Designing a minibinder against a mite ketoacyl reductase subunit

A lone tyrosine is the only aromatic residue in this site, which otherwise consists mainly of a long helix, a neighbouring β-strand and part of a second helix. The target is the 3-ketoacyl-[acyl-carrier-protein] reductase beta subunit from Oppiidae, possibly just one domain of it. Every structure and outcome here comes from computation, with nothing measured at the bench.

Target: MAQTLAYGPAKAGLDMITRVLALELGAKGIRVNAINPGIIHTTDTPDPMTALIYEVGKKIAPLKRLGQPLDIAKAVAFLASSDASFITGANLVVDGGVVYNVGAFNAL

Starting binder, 77 residues: MRRANLFFILKGGGGISIIIVTFPKEVDDEFLEKVIERIDELLEKLLKEPAENADPDDDEEDEFEFFIFELFDNEEN

Here is the predicted structure of the unmutated complex.
Amino acid sequence: MAQTLAYGPAKAGLDMITRVLALELGAKGIRVNAINPGIIHTTDTPDPMTALIYEVGKKIAPLKRLGQPLDIAKAVAFLASSDASFITGANLVVDGGVVYNVGAFNAL
Amino acid sequence: MRRANLFFILKGGGGISIIIVTFPKEVDDEFLEKVIERIDELLEKLLKEPAENADPDDDEEDEFEFFIFELFDNEEN
């Protein structure tokens, strides 16, 4: 349990709930989607643990940077907008590619 | 008149997740409350019915918090 990666059992359950809600509410035109953020830069004065997380995040993300709050805000705005009108039940990971870097985080 | 979006922010399991519920047009408060109640019901079931394994060693493993906020905009997106 010391390895709490972004995709644990609770997140898998959230993905299923997103799909169940999308199915239940779709006939009413209601869309339900989820965003799973990666490491986001929220402070310029991080404590030592957070600073370590920031440095690791910049190295393991394929995009070689941390996310910013605006990165998440843009994804939220898109999924909420009419530009996403045929998107429901989707789970969007916004992490700069971290979840796909098995060489860095492959603990299974 | 407003367009409604509900955002559920779930904190736990080493990170956060955001669920976005987007309504196609303005909805009344009664209908919005019913949708919120349904979502709360499903989330409570998920959080109280853990996956195959519960970890008894970690006190904060059952600490899932969610926050609900409505985003109302007068402008077309």

In the starting model, the binder's second strand pairs with the target's strand at Arg31, Asn33 and Ile35, while its helix lies against the target's Leu14, Ile17 and Leu21. Each round alters the incumbent, the best design so far. Changed residues always belong to the binder, and the residues they touch belong to the target.

1. Problem: Ile20 pairs with the target's Asn33 and packs against Ile35, Val76, Leu79 and Ala80. Leu43 rests on Ile17, and Asn77 has no steady contact. What's the likely effect of I20R/L43D/N77S? Solution: Likely a loss in predicted binding, so the incumbent stays. The variant cannot be placed on the target reliably. Two charges land where hydrophobic side chains sat, a plausible cause, though neither is tested alone.

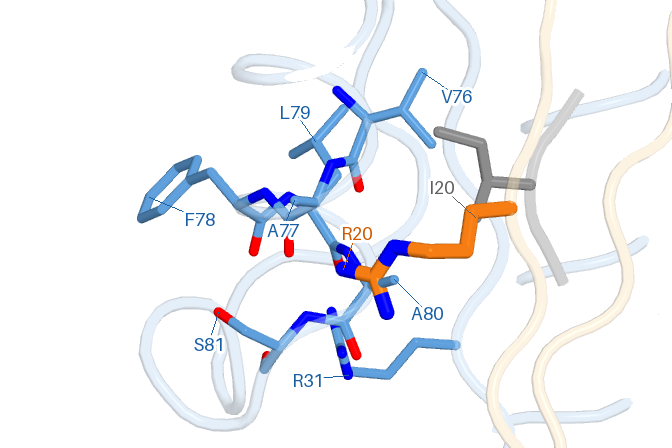
I20R, overlaid on the earlier design's pose near the target's Val76, Leu79 and Ala80, with the old side chain gray, the new one orange and target residues blue. Dashes in these pictures mark polar contacts in a single prediction; a bond that most other predictions lack is treated as absent in the text.

2. Problem: Ser17 hydrogen-bonds to the target's Lys11 and Asn36, while Asp58 has no steady contact. Is S17G/D58G expected to raise or lower affinity? Solution: Neither is expected, and the changes are dropped. Gly17 gives up both bonds, and the binder's Leu10 and Ile16 lose contacts too. New packing by its Leu42 and Leu46, on the target's Val20 and Met16, may compensate.

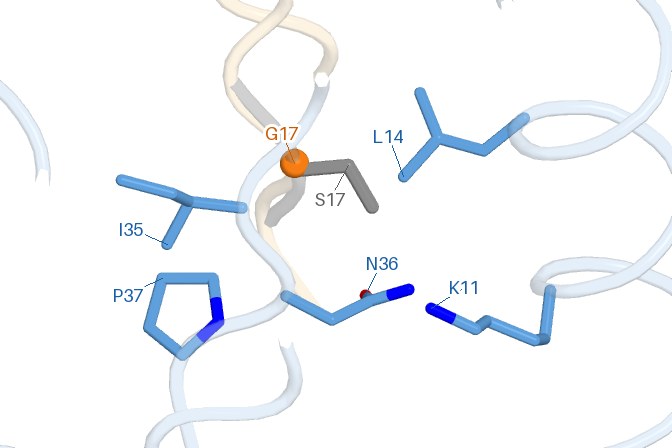
S17G beside the target's Lys11, Leu14 and Asn36.

3. Problem: Gly13, in a loop, only grazes the target's Leu5. Is the G13F variant predicted to bind less well than the incumbent? Solution: No, comparable binding is predicted, and glycine stays. The ring settles on the target's Ala10, but so small a partner probably offers little surface to bury.

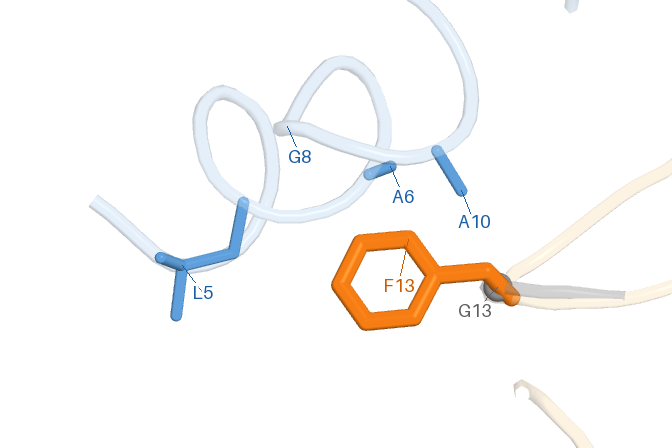
G13F near the target's Leu5, Ala6 and Ala10.

4. Problem: Ile39 packs against the target's Leu21, while Asp55 and Pro56 make no lasting contact. How does I39T/D55N/P56E affect recognition? Solution: Predicted recognition is essentially the same, so nothing is kept. Thr39 still reaches Leu21, perhaps because threonine retains a branched shape and a methyl group, and the binder's Leu42 picks up the target's Val20.

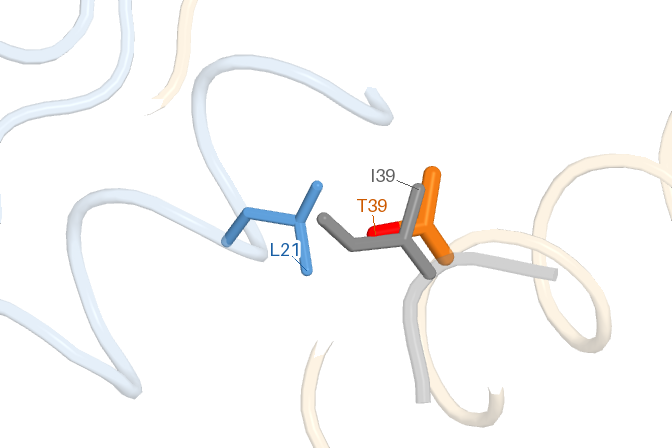
I39T against the target's Leu21.

5. Problem: Phe23 sits on the target's Ile30, Leu42 on Ile17 and Leu21, and Phe64 on Ala10. Does F23L/L42R/F64L hurt predicted binding? Solution: No, it is modelled as neutral, and the incumbent stands. Leu23 keeps Ile30. Arg42 lies along Val20 and Leu21 and forms a salt bridge with the target's Glu24. That may offset Leu64 leaving the surface and the binder's Ile16 and Ser17 losing their bonds to Lys11.

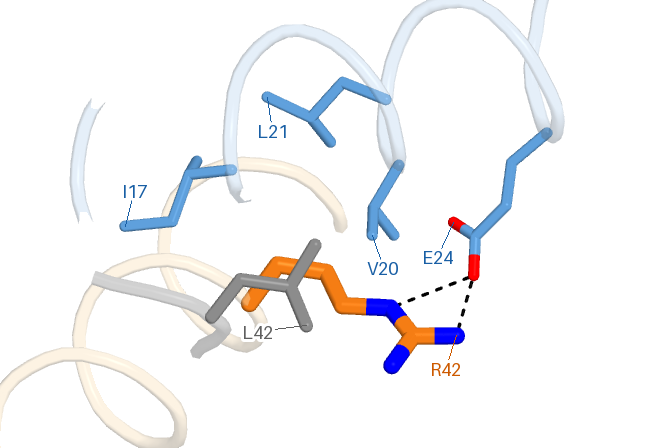
L42R among the target's Ile17, Val20, Leu21 and Glu24.

6. Problem: Ile20 covers the hydrophobic patch around the target's Val76, Thr22 touches Arg31 and Ala80, and Phe64 touches Ala10. What's the likely effect of I20T/T22I/F64L? Solution: Likely no real change, so the set is left behind. Thr20 trades its packing for an extra hydrogen bond to the backbone of Asn33, Ile22 keeps the same partners, and Leu64 just brushes Ala10. The strand pairing survives, which may be what counts.

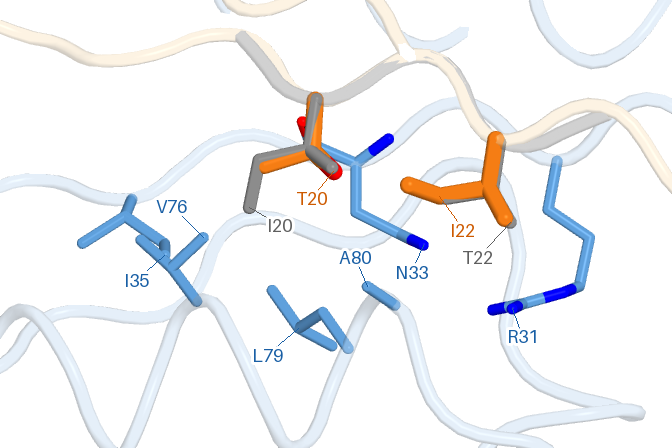
I20T and T22I beside the target's Arg31, Asn33 and Ala80.

7. Problem: Ile19 lightly touches the target's Leu14, Thr18 and strand, Ile20 packs around Val76, and Val35 skims Leu25. Is I19V/I20A/V35A expected to raise or lower affinity? Solution: Neither is expected, and none is retained. Ala20 keeps only its backbone bond to Asn33, Val19 remains loosely engaged, and Ala35 loses touch. The binder's Glu75 gains contacts with the target's Ser81 and Ser82. Bulk at position 20 appears dispensable.

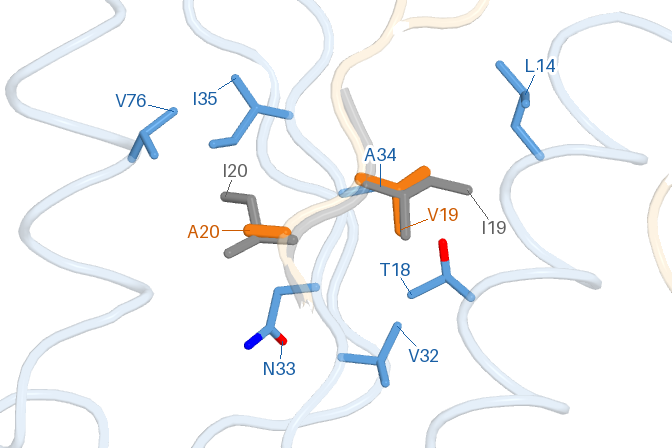
I20A and I19V near the target's Thr18, Val32, Asn33 and Val76.

8. Problem: Phe7 packs against the target's Val76, and Phe31 against Lys28 and Ile30. Is the F7W/F31V variant expected to bind less well than the incumbent? Solution: No, similar binding is expected, and the incumbent remains. Trp7 holds on to Val76, but Val31 loses both partners, and the binder's bonds to Lys11 disappear. The contacts don't explain why this costs so little.

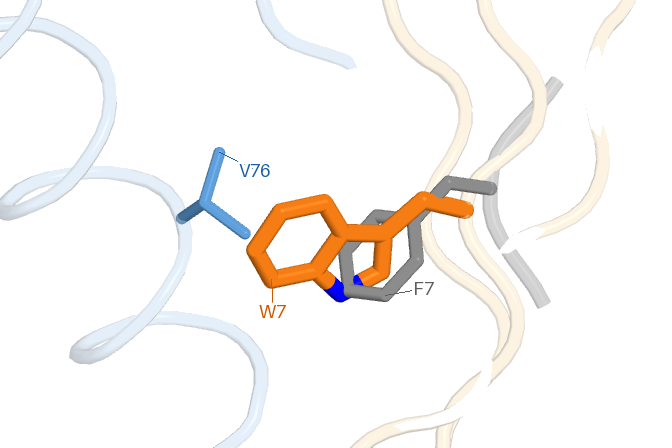
F7W against the target's Val76.

9. Problem: Val21 rests on the target's Val32, and Asn77 has no steady partner. How does V21W/N77W affect recognition? Solution: Predicted recognition suffers badly, and both changes are discarded. No trustworthy bound arrangement emerges. A tryptophan probably cannot fit where the small valine sat without prying the paired strands apart, although Trp77 may also contribute.

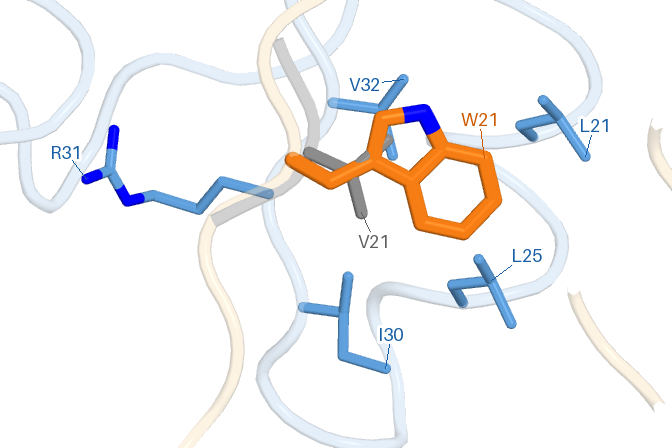
V21W near the target's Leu21, Leu25, Ile30 and Val32.

10. Problem: Ile18 pairs with the backbone of the target's Ile35, Ile19 sits loosely near Thr18 and Val32, and Val35 skims Leu25. Does I18F/I19T/V35T hurt predicted binding? Solution: No, it is modelled as neutral and is not adopted. Phe18 adds packing on Pro37 and Ile72, Thr35 meets Leu25 and Ile30, and Thr19 stays loose. Losing the binder's hydrogen bonds to Lys11 may cancel the additions.

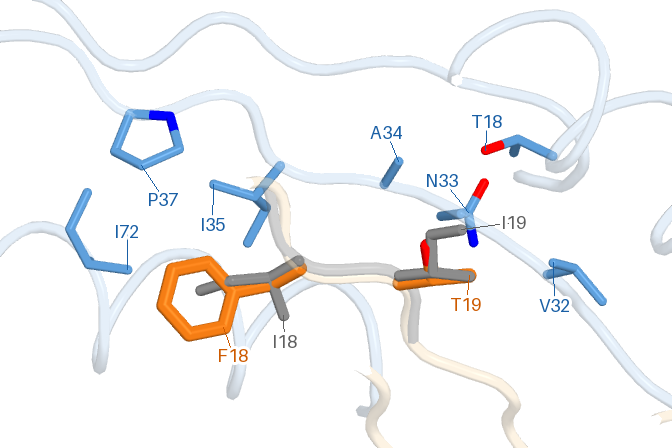
I18F and I19T near the target's Thr18, Val32, Pro37 and Ile72.

11. Problem: Gly12 has no steady contact, and Ile19 only brushes the target's helix and strand. What's the likely effect of G12I/I19L? Solution: Likely a gain in predicted binding, and this becomes the incumbent. Ile12 packs on the target's Ala10 and Leu19 on Thr18 and Val32, although the binder's Ile16 loses its bond to Lys11. Leucine branches farther from the backbone and may fill space that isoleucine, valine and threonine miss, but the two changes share the credit.

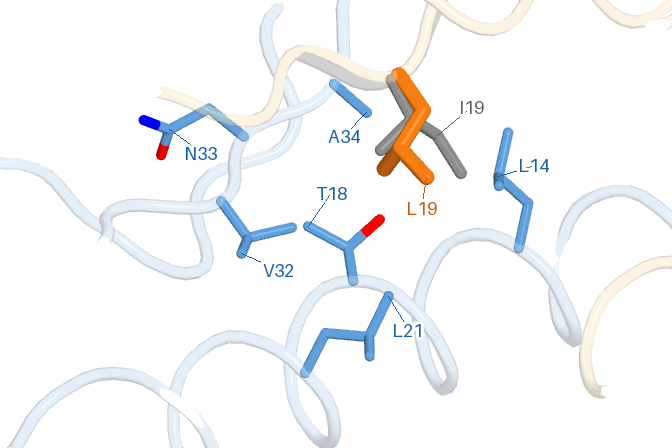
I19L between the target's Thr18 and Val32.

12. Problem: Asn5 grazes the target's Ala80, Ile20 packs on Ile35, Val76 and Leu79, and Pro24 rests on Gly29 and Ile30. Is N5K/I20T/P24D expected to raise or lower affinity? Solution: It is expected to raise it, and all three are carried forward. Lys5 hydrogen-bonds to the backbone of Ala80, and Thr20 to that of Asn33. Asp24 pairs with Gly29 and forms a salt bridge with Arg31. Unlike proline, aspartate has a backbone NH to donate, which may help extend the pairing. No single change is isolated.

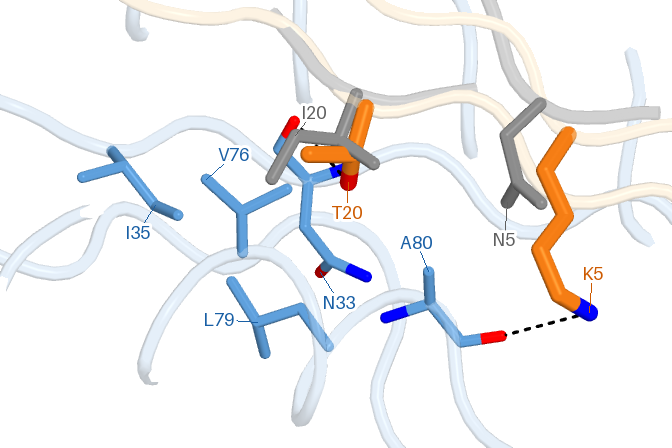
I20T and N5K beside the target's Asn33, Leu79 and Ala80.

13. Problem: Thr22 pairs with the target's Arg31 and packs against it and Ala80, while Glu70 has no steady contact. Is the T22I/E70A variant predicted to bind less well than the incumbent? Solution: No, better binding is predicted, and the incumbent takes both. Ile22 keeps the same partners, Ala70 finds none, and the binder's Ile12 gains the target's Leu14. Isoleucine may cover Ala80 and the arginine's hydrocarbon stem better, though T22I was part of a neutral set in round 6.

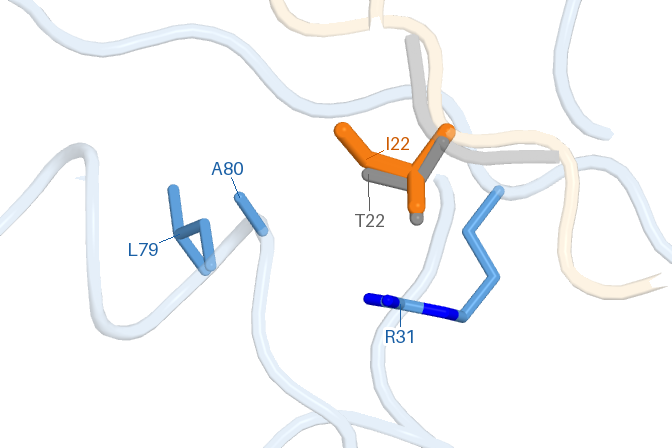
T22I beside the target's Arg31, Leu79 and Ala80.

14. Problem: Pro50, in the binder's helix, makes no lasting contact. How does P50A affect recognition? Solution: Predicted recognition improves, and alanine is kept. Ala50 merely grazes the target's Ala10, and the binder's Ile12 loses Leu14, so contacts hardly account for the gain. Proline interrupts helical hydrogen bonding, and replacing it may steady the helix.

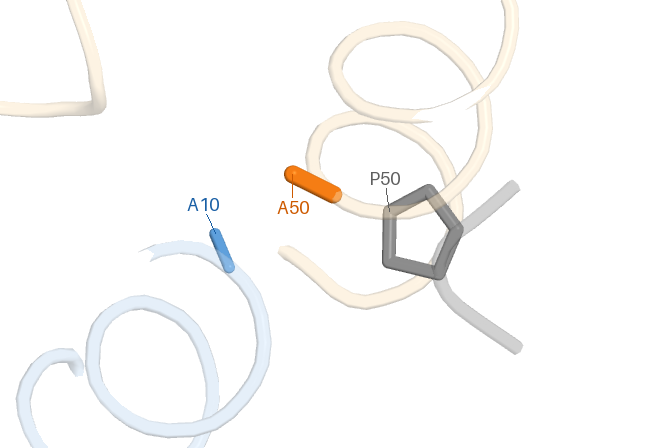
P50A near the target's Ala10.

15. Problem: Gly15, on the second strand, has no steady partner. Does G15R hurt predicted binding? Solution: No, the prediction is neutral, and glycine stays. Arg15 packs against the target's Tyr7, and the binder's Ile12 shifts from Lys11 to that same tyrosine. Contacts at this rim may simply be traded for one another.

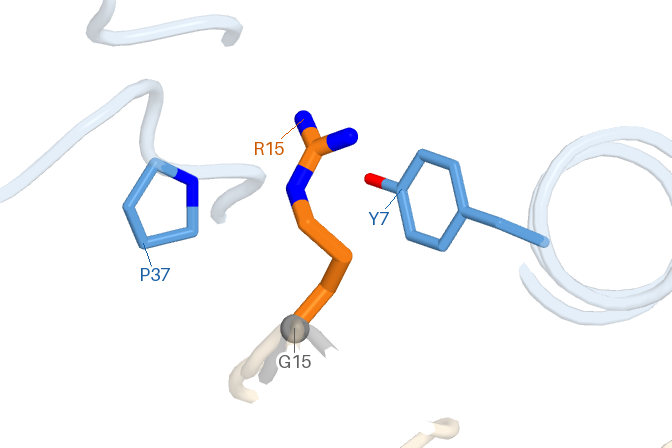
G15R near the target's Tyr7 and Pro37.

16. Problem: Ile39 still rests on the target's Leu21. What's the likely effect of I39T on its own? Solution: Likely no real change, so isoleucine remains. Thr39 preserves the contact, and the binder's Asp24 adds packing on the target's Arg31. As in round 4, a smaller branched side chain seems sufficient here.

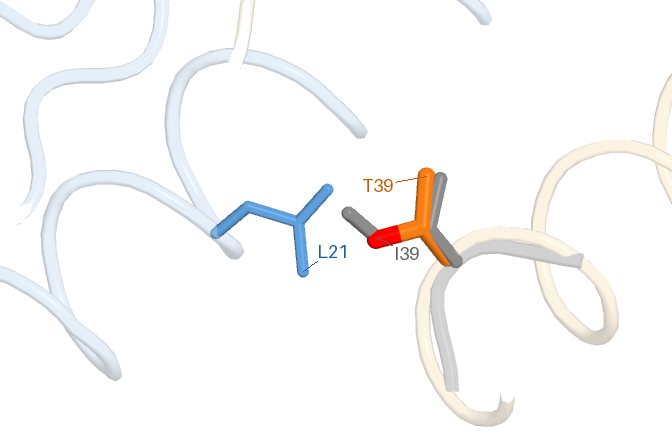
I39T beside the target's Leu21.

17. Problem: Gly13 now has no steady contact, and Ser17 bonds to the target's Lys11 and Asn36. Is G13F/S17T expected to raise or lower affinity? Solution: It is expected to lower it, and the incumbent holds. Phe13 lands on Ala6 and Tyr7. Thr17 keeps Asn36 and touches Leu14, but both it and the binder's Ile12 lose Lys11. Added bulk may displace the loop, though either change could be responsible.

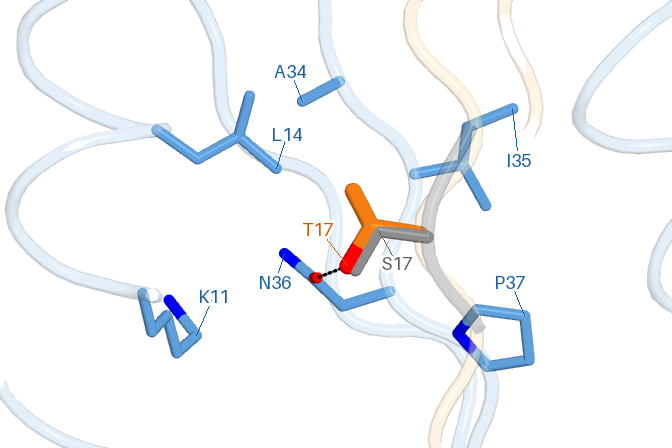
S17T among the target's Lys11, Leu14 and Asn36.

18. Problem: Asp73 lies in a loop with no steady target contact. Is the D73E variant expected to bind less well than the incumbent? Solution: No, comparable binding is expected, and the change is dropped. Glu73 keeps the charge and also finds no partner. Elsewhere, new packing of the binder's Ile12 on the target's Tyr7, and of Asp24 on Arg31, makes no evident difference.

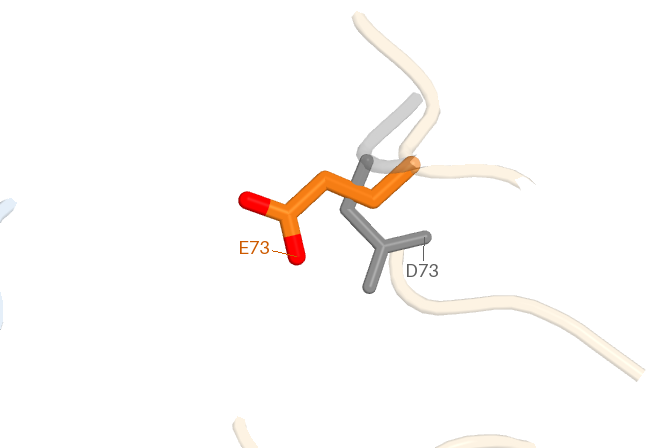
D73E, with no target residue close enough to draw.

19. Problem: Gly13, Glu49 and Phe67 all lack steady contacts with the target. How does G13F/E49I/F67T affect recognition? Solution: Predicted recognition suffers, and the set is rejected. Phe13 packs on the target's Gln3, Ala6 and Tyr7, the binder's Ile12 moves from Lys11 to Tyr7, and Ile49 and Thr67 find no partners. Phe13 is a suspect, being shared with round 17, but it was neutral alone in the starting design, and the other changes could disturb the binder's fold.

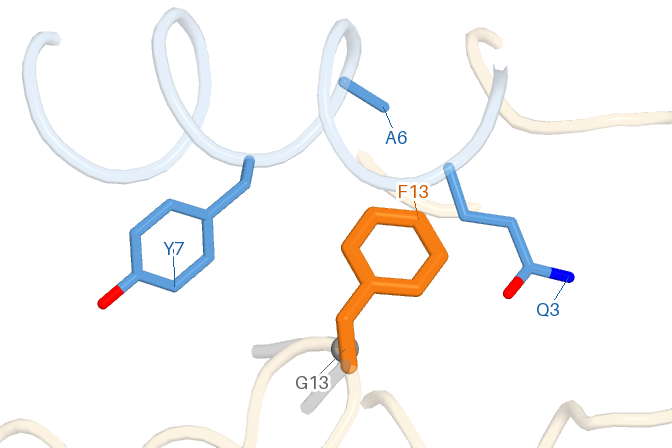
G13F against the target's Gln3, Ala6 and Tyr7.

The best design overall comes from round 14 and carries N5K/G12I/I19L/I20T/T22I/P24D/P50A/E70A. Its interface is modelled with confidence, and it is predicted to bind far better than the start.

Final binder: MRRAKLFFILKIGGGISILTVIFDKEVDDEFLEKVIERIDELLEKLLKEAAENADPDDDEEDEFEFFIFALFDNEEN

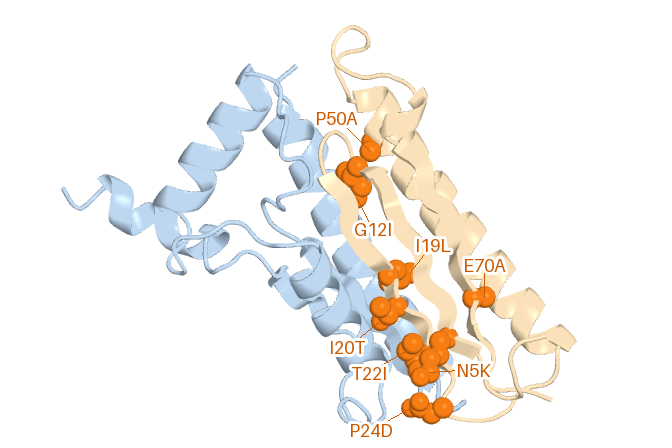
The final complex, with the target pale blue, the binder pale orange and side chains that differ from the start shown as orange spheres.

The predictions favor a binder that pairs with the target's strand, using positions 18, 20, 22 and 24 to meet the backbone of Ile35, Asn33, Arg31 and Gly29. Along that strand, they favor leucine at 19 against the target's Thr18 and Val32, a compact valine at 21, threonine at 20 and isoleucine at 22. At the edges, the preferred design has an aspartate at 24 for the target's Arg31, a lysine at 5 for the backbone of Ala80 and an isoleucine at 12 against Lys11. Most of these arrived in groups, so their separate worth is uncertain.

The binder's helix supplies a hydrophobic face, with positions 39, 42 and 46 covering the target's Leu14, Ile17 and Leu21, and Arg38 meeting the target's Glu24. Alanine in place of proline at 50 is the one predicted gain traced to a single change.

The predictions argue against sets that put charges at binder positions 20 and 43, a tryptophan at 21 or, once Ile12 is present, a phenylalanine at 13. Reaching for the target's Tyr7 brings no predicted benefit.